Researcher: The target is an HTH cro/C1-type domain-containing protein.

Its sequence is: MASLNVGNLGEYLREQRRNAQLSLRQLAEAAGVSNPYLSQIERGLRKPSAEVLQQVAKALRISAETLYVRAGILDEREREELETRAVILADPSINERQKQVLLQIYDSFRKENGLDTETKGADHTTEDGTSPEL

The starting minibinder is: LSNLSEEERKALFRARGIEIVARRLGPEVVEANPEEILEVADDAFDEEEFFLLIEDLIEDIEYLQ

Computed backbone of the complex, before any changes:
């Protein structure tokens, strides 16, 4: 499988780290990853997991979804969808049933407007921690 | 060298790390950053990784002051 834009992501991460005035060691420590691992990510030699990107984004105080877009893991429409879902789920003024109804309506309108993807990668399952069927 | 024990490899990388930083940035930088140099040496699994990590350290010292 062709590699995604890991080199572009690595350069972006290094730039954001330096703007935050953090050494590689400081960011690795804050994100809970090893120095060699983070060094290889910044150099484009290793593709980080989404979990690692989330921890790095938290340490840099930037959006994890922005890193996902830079990494080619997520396109901008997917990022916007995730943000909308997160806002609905985090709203304390509505209960869980109402949240689920809103999400179903949101999905329906996105599908009607052709903004949703027809497949979630190459896998049709939606379970947490989902792996491909093959 | 693949025949070295872990302790021997760490000692070799520690000596090399100190030498490299002293040559590139001066002995005062070694004295100011001893723990960082030793940690880079101890983190490296092999020679290629060591050189990448030491370059990252040098760049950070120069860039971040």
């Amino acid at each position: 499988m062709a590699s995604l834009n890991v080199g572009n992501l690595g350069e972006y991460l290094r730039e954001q780290r330096r703007n935050a005035q953090l050494s590689l060691r400081q960011l690795a420590e804050a994100a809970g990853v090893s120095n060699p691992y983070l060094s290889q990510i910044e150099r484009g030699l290793r593709k980080p997991s989404a979990e690692v990107l989330q921890q790095v984004a938290k340490a840099l105080r930037i959006s994890a979804e922005t890193l996902y877009v830079r990494a080619g893991i997520l396109d901008e429409r997917e990022r916007e969808e995730l943000e909308t879902r997160a806002v609905i789920l985090a709203d304390p003024s509505i209960n869980e049933r109402q949240k689920q109804v809103l999400l179903q309506i949101y999905d329906s309108f996105r599908k009607e407007n052709g903004l949703d993807t027809e497949t979630k990668g190459a896998d049709h399952t939606t379970e947490d921690g989902t792996s491909p069927e093959l | 060298l693949s025949n070295l024990s872990e302790e021997e490899r760490k000692a070799l990388f520690r000596a090399r790390g100190i030498e490299i930083v002293a040559r590139r940035l001066g002995p005062e930088v070694v004295e100011a950053n001893p723990e960082e140099i030793l940690e880079v040496a101890d983190d490296a699994f092999d020679e290629e990784e060591f050189f990448l990590l030491i370059e990252d350290l040098i760049e950070d010292i120069e860039y971040l002051q």

Modeller: Every structure and effect here comes from a model that predicts and rates the interface, so nothing is measured.

Researcher: The first round changes the binder's third helix, with E to F at position 49 and L to I at position 52. What happens?

Modeller: The pair is expected to reduce affinity. In the starting binder, E49 rests against target P36 and hydrogen-bonds to target Q40, while L52 lies against target R43 and makes a backbone hydrogen bond to it. The variant cannot be placed reliably, so its contacts offer no explanation. The starting design remains the baseline, the best so far.

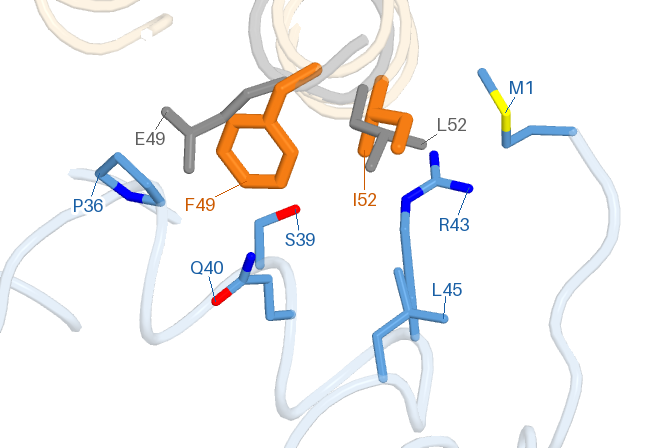
Binder E to F at position 49 and L to I at position 52, with old side chains gray, new ones orange, and target residues, including P36, Q40 and R43, blue. These views use one predicted model apiece and draw its polar contacts as dashes; some don't hold up in repeat predictions, and the text doesn't count them.

Researcher: What about A to R at position 32 with E to K at position 39, both in helix 2?

Modeller: These are expected to enhance affinity, and both enter the baseline. Binder position 32 has no stable target contact before or after. Binder K39 still lies against target R25, but a salt bridge gives way to two neighbouring positive charges, and binder D43 loses its packing with target P36. The contacts do not explain the gain.

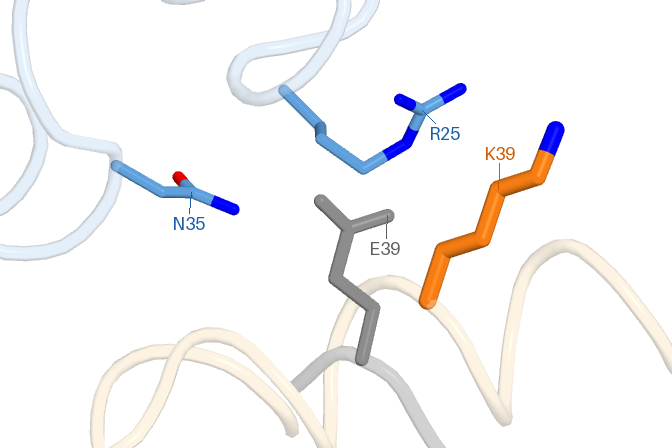
Binder E to K at position 39, with target R25 and N35.

Researcher: And D to T at position 46, in a binder loop?

Modeller: Enhanced affinity is predicted, so T46 is carried forward. Neither side chain makes a lasting contact with the target. Removing a charge or changing the loop's preferred shape might help indirectly, though that is only an inference.

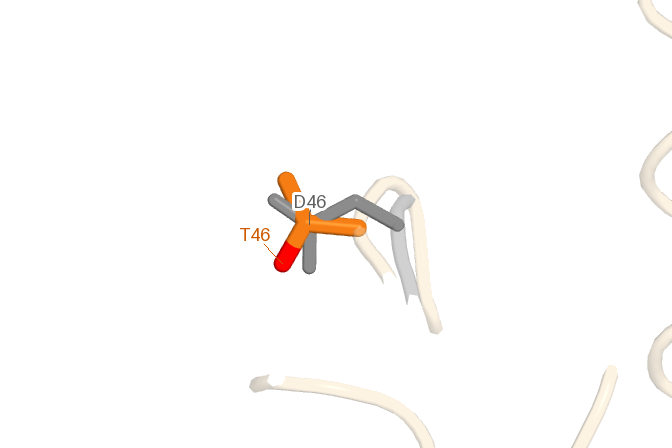
Binder D to T at position 46, with no target residue near enough to draw.

Researcher: This round pairs L to I at position 53 with Y to F at position 63, in helix 3.

Modeller: Together they are expected to enhance affinity, and both are kept. Binder I53 sits against target N35 and P36 as leucine does, and F63 takes over tyrosine's contact with target R18. Binder V40 also gains a contact with target R25. Moving a branch point and dropping a hydroxyl may refine the fit, but neither mutation can take the credit alone.

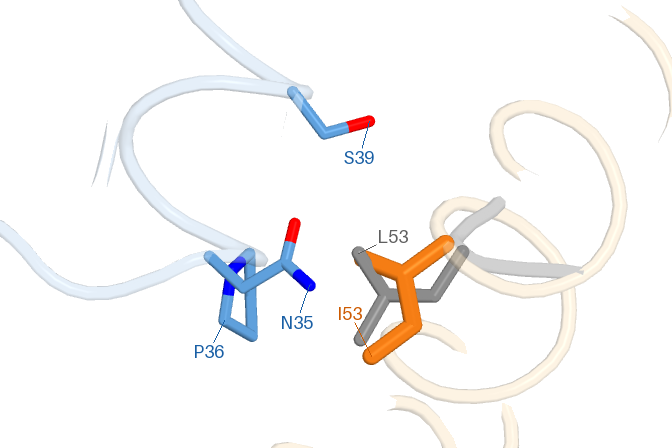
Binder L to I at position 53, with target N35, P36 and S39.

Researcher: How does the binder fare with E to A at position 36, in helix 2, and D to E at position 56, in helix 3?

Modeller: Predicted affinity falls sharply, and the baseline stands. Binder A36 gives up the salt bridge to target R25. Binder E56 keeps aspartate's bridges to target R14 and R43 and its hydrogen bond to target S39, but comes near the negative target E42. Elsewhere, binder D43 gains a bridge to target R25, binder V40 leaves that arginine, and binder L52 loses its backbone bond. The missing acid, the longer one or both could be responsible.

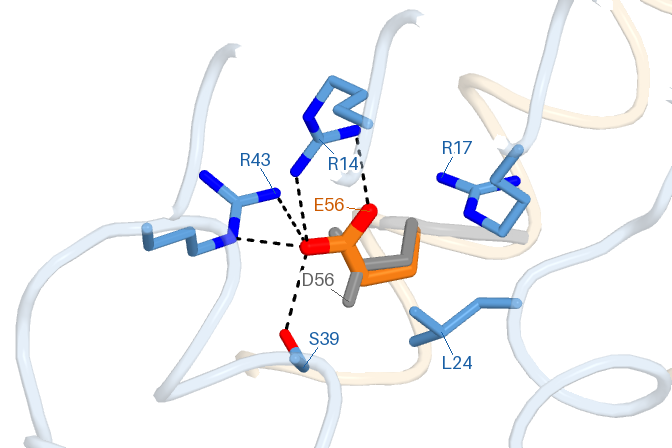
Binder D to E at position 56, with target R14, R17, L24, S39 and R43.

Researcher: What does D to I at position 56 do alone?

Modeller: It is expected to reduce affinity greatly, so D56 stays. Isoleucine touches target L24, S39 and R43, but forfeits both salt bridges and the hydrogen bond. Other contacts shift too: binder E59 gains a bridge to target R43, and binder D43 replaces E36 as the partner of target R25. This suggests that greasy contact cannot substitute for an acid between two arginines.

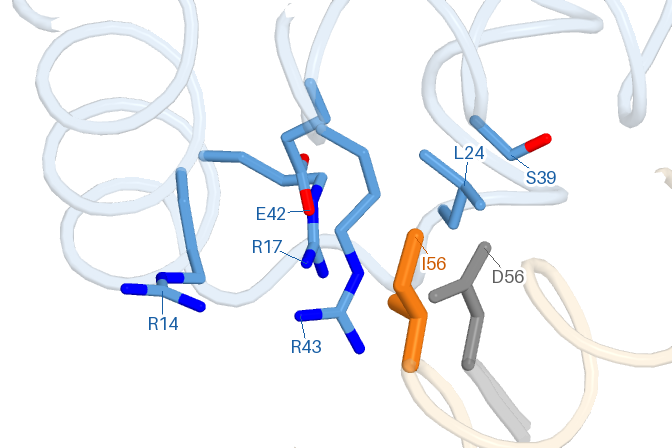
Binder D to I at position 56, with target residues including R14, L24, S39 and R43.

Researcher: And G to A at position 17, in helix 1?

Modeller: Expected affinity is essentially unchanged, and the baseline keeps glycine. Neither residue engages the target consistently, so the added methyl group has no evident interface role.

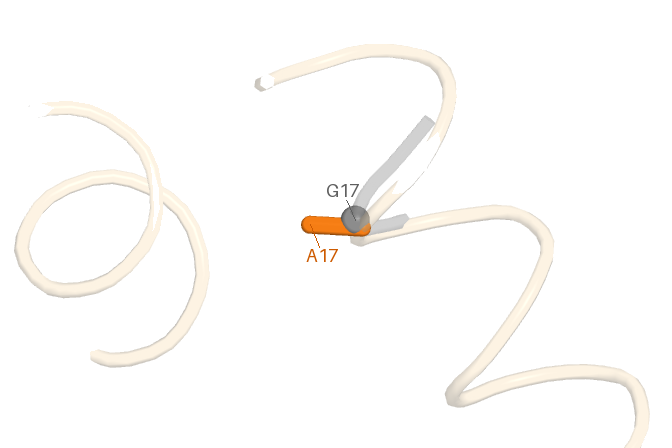
Binder G to A at position 17, with no target residue within drawing range.

Researcher: What comes of F to K at position 63, near the end of helix 3?

Modeller: A large reduction in affinity is predicted, and F63 is retained. Lysine still lies along target R18, and binder L64 gains a contact there too. An aromatic ring can lie favorably against arginine, whereas a flexible, positively charged chain is probably a poor partner for it.

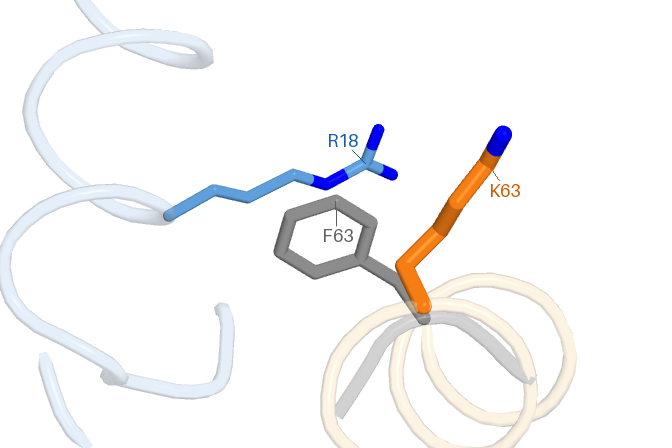
Binder F to K at position 63, with target R18.

Researcher: Take E to W at position 49 together with L to D at position 52.

Modeller: That combination is expected to reduce affinity markedly and is dropped. Binder W49 touches target P36 as glutamate does. Binder D52 preserves leucine's contacts with target R43 and adds a salt bridge. However, binder V40 parts from target R25, and binder D43 loses its hydrogen bond to target N35. Those losses in helix 2 may outweigh the new bridge, though the two mutations cannot be separated.

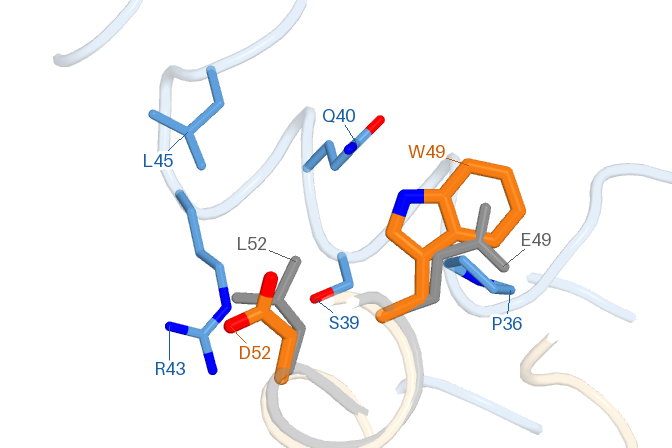
Binder E to W at position 49 and L to D at position 52, with target P36, S39, Q40, R43 and L45.

Researcher: What about I to S at position 53?

Modeller: Expected affinity drops steeply, so I53 remains. Isoleucine covers target N35 and P36, while the serine variant has no dependable modelled placement. A small polar side chain plausibly leaves too little hydrophobic bulk to seat helix 3 on this patch.

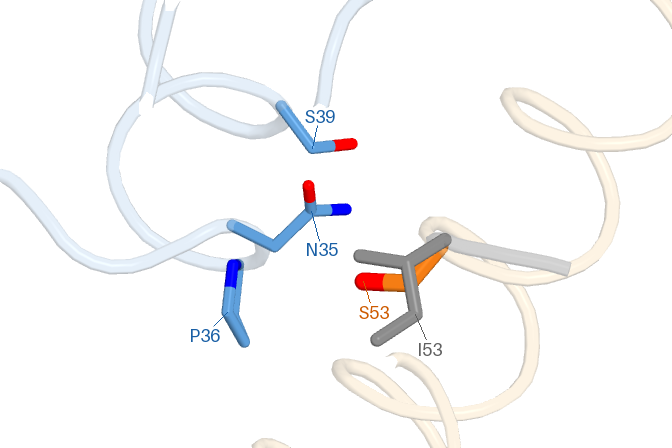
Binder I to S at position 53, with target N35, P36 and S39.

Researcher: This round has L to M at position 52 and F to L at position 63.

Modeller: The two are expected to reduce affinity, and neither is adopted. Binder M52 keeps the contacts with target R43 and also reaches target P36, S39 and Q40. Binder L63 still meets target R18. Losing the ring or adding a more flexible chain might carry a cost. Either way, touching more of the target does not ensure a better prediction.

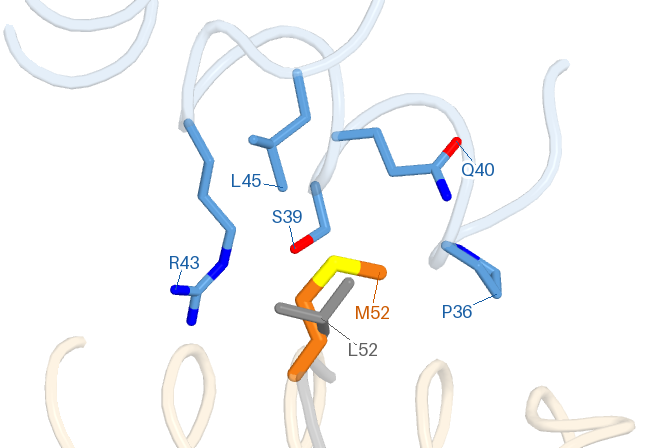
Binder L to M at position 52, with target P36, S39, Q40, R43 and L45.

Researcher: And E to Q at position 49 with E to R at position 55, both in helix 3?

Modeller: They are predicted to reduce affinity strongly, leaving the baseline as it is. Binder Q49 stays against target P36. Binder E55 only grazes target R43, whereas R55 presses against it, positive beside positive. Binder E59 gains a bridge to that target arginine, but binder L52 loses its backbone bond to it, and binder D60 and L64 lose their packing with target S23. Repulsion is a plausible cause, although this round does not isolate it.

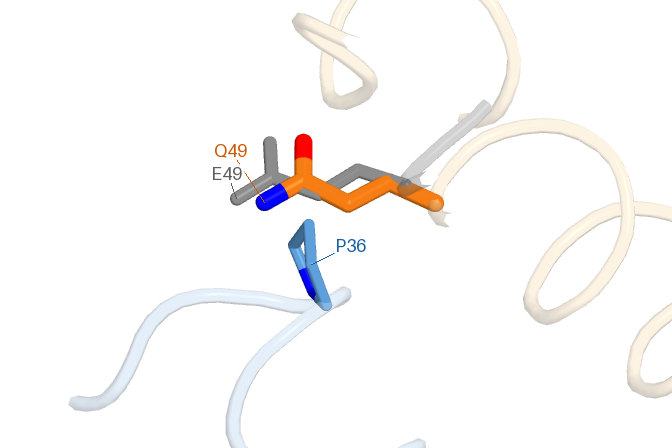
Binder E to Q at position 49, with target P36.

Researcher: What follows from D to R at position 43, in helix 2?

Modeller: Much lower affinity is expected, and D43 stays. The binder's aspartate touches and hydrogen-bonds to target N35. With arginine, the predicted arrangement is too uncertain to read contacts from. A long positive side chain may both disrupt that bond and sit poorly near target R25.

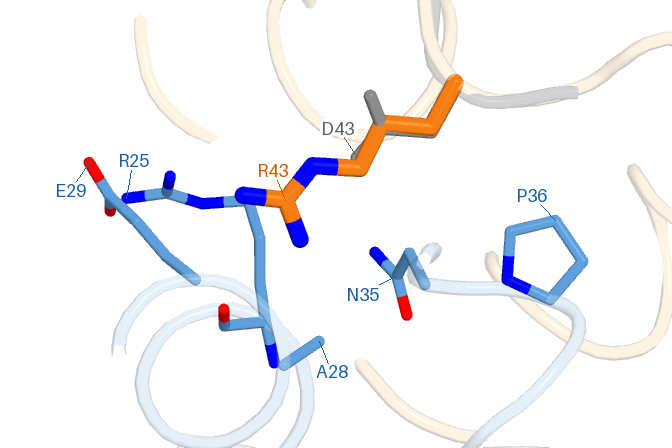
Binder D to R at position 43, overlaid on the baseline's pose, with target R25, A28, E29, N35 and P36.

Researcher: How about F to D at position 63?

Modeller: This mutation is expected to reduce affinity, though less severely than lysine, and it is set aside. Binder D63 maintains contact with target R18 and adds a salt bridge, while binder V40 loses touch with target R25. The position appears to tolerate negative charge better than positive, yet prefer the ring to either.

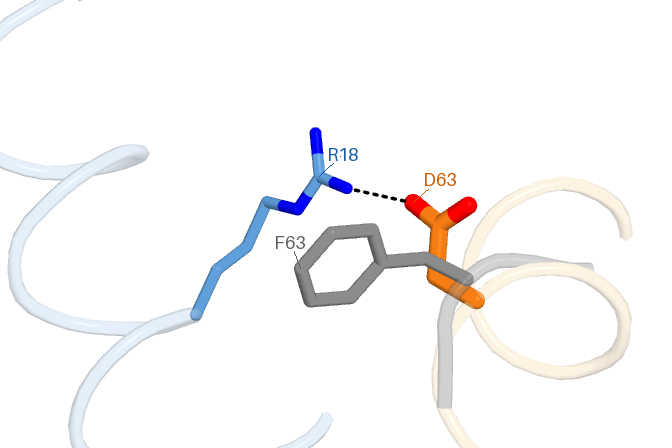
Binder F to D at position 63, with target R18.

Researcher: And E to Y at position 36?

Modeller: Predicted affinity goes down, so E36 is retained. Tyrosine leans on target R25 and hydrogen-bonds to target S23, but cannot make glutamate's salt bridge. Binder D43 bridges to target R25 instead, and binder K39 no longer holds its charge close by. These apparent compensations fall short, suggesting that an acid at position 36 is useful.

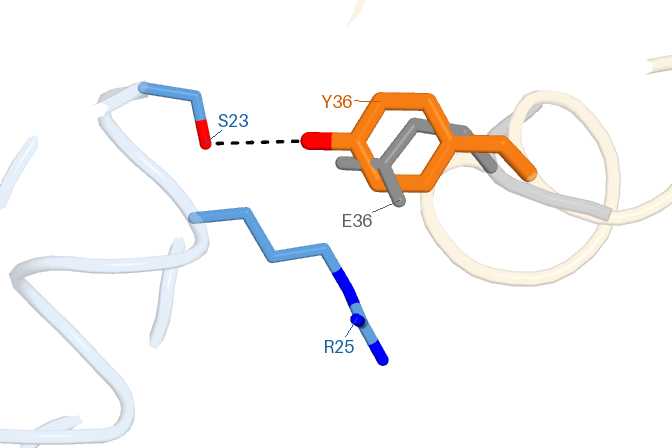
Binder E to Y at position 36, with target S23 and R25.

Researcher: What does P to Y at position 34 do, also in helix 2?

Modeller: It is expected to enhance affinity, and Y34 joins the baseline. Neither residue has a persistent target contact, so the interface gives no direct explanation. Proline restricts the backbone, and replacing it might let the helix settle differently.

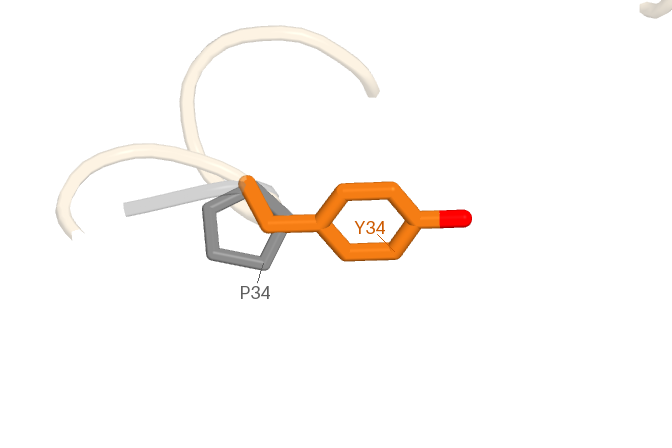
Binder P to Y at position 34, with no target residue close enough to show.

Researcher: This round combines I to R at position 20, in helix 1, with I to L at position 53.

Modeller: Reduced affinity is expected, and both isoleucines stay. Binder position 20 has no regular target partner in either form. Binder L53 still meets target N35 and P36, but its neighbour L52 loses the backbone bond to target R43 and a contact with target L45. That fits a preference for isoleucine at position 53, although binder R20 could also disturb the fold.

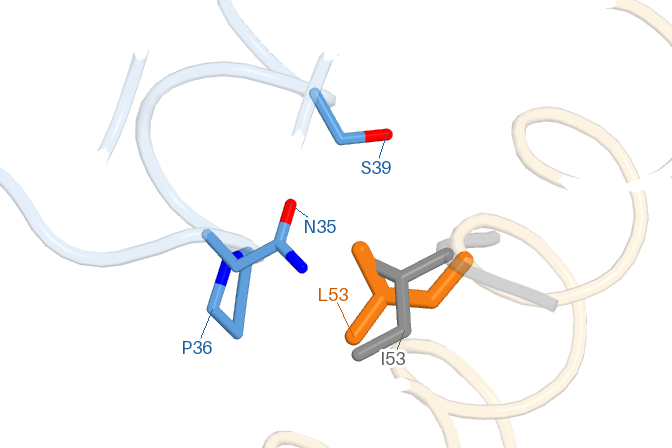
Binder I to L at position 53, with target N35, P36 and S39.

Researcher: What about G to A at position 17 on the present baseline?

Modeller: Again, it is expected to leave affinity about the same. Neither residue holds a contact with the target, and glycine stays.

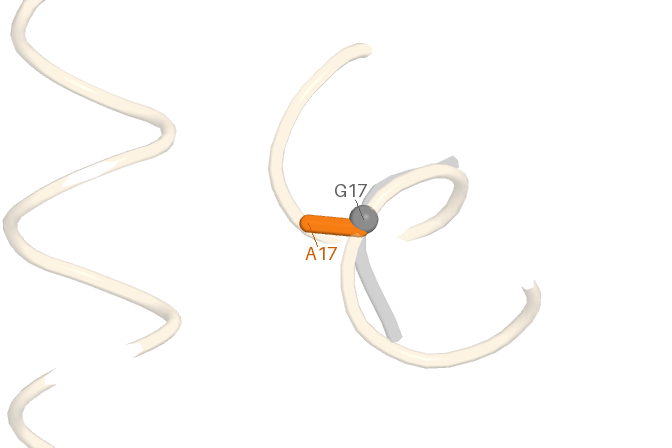
Binder G to A at position 17, with no target residue near enough to appear.

Researcher: Which design comes out best overall?

Modeller: The current baseline, whose predicted affinity is far above the start's. It carries A to R at position 32, P to Y at position 34, E to K at position 39, D to T at position 46, L to I at position 53 and Y to F at position 63, and its interface is modelled with confidence.

Its sequence is: LSNLSEEERKALFRARGIEIVARRLGPEVVERNYEEILKVADDAFTEEEFFLIIEDLIEDIEFLQ

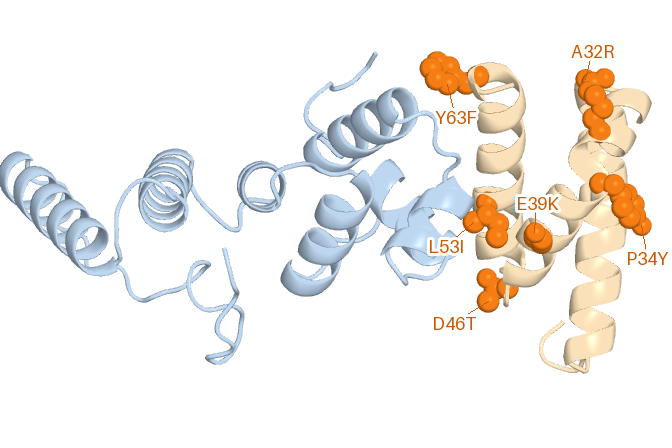
The whole final complex, with the target pale blue, the binder pale orange and side chains that differ from the start as orange spheres.

Researcher: What does this target want from a binder?

Modeller: The predictions favor acids facing its arginines. On binder helix 3, a short acid at position 56 bridges target R14 and R43. Binder E59 pairs with target R14 and R18, and D60 with target R17, though neither acid is varied here. On helix 2, the favored residues are E36 for target R25 and D43 for target N35.

They also favor well-fitted nonpolar side chains: binder I53 against target N35 and P36, an aromatic ring at position 63 against target R18 and, less certainly, L52 beside target R43 and L45. Mutations without direct contacts, as at binder positions 34 and 46, can help too.

The predictions argue against positive charge at binder positions 43 and 63, and possibly 55, although K39 shows that this is no blanket rule. They also disfavor serine at position 53, removing the acid at 36 or 56, and trading the ring at 63 for a salt bridge.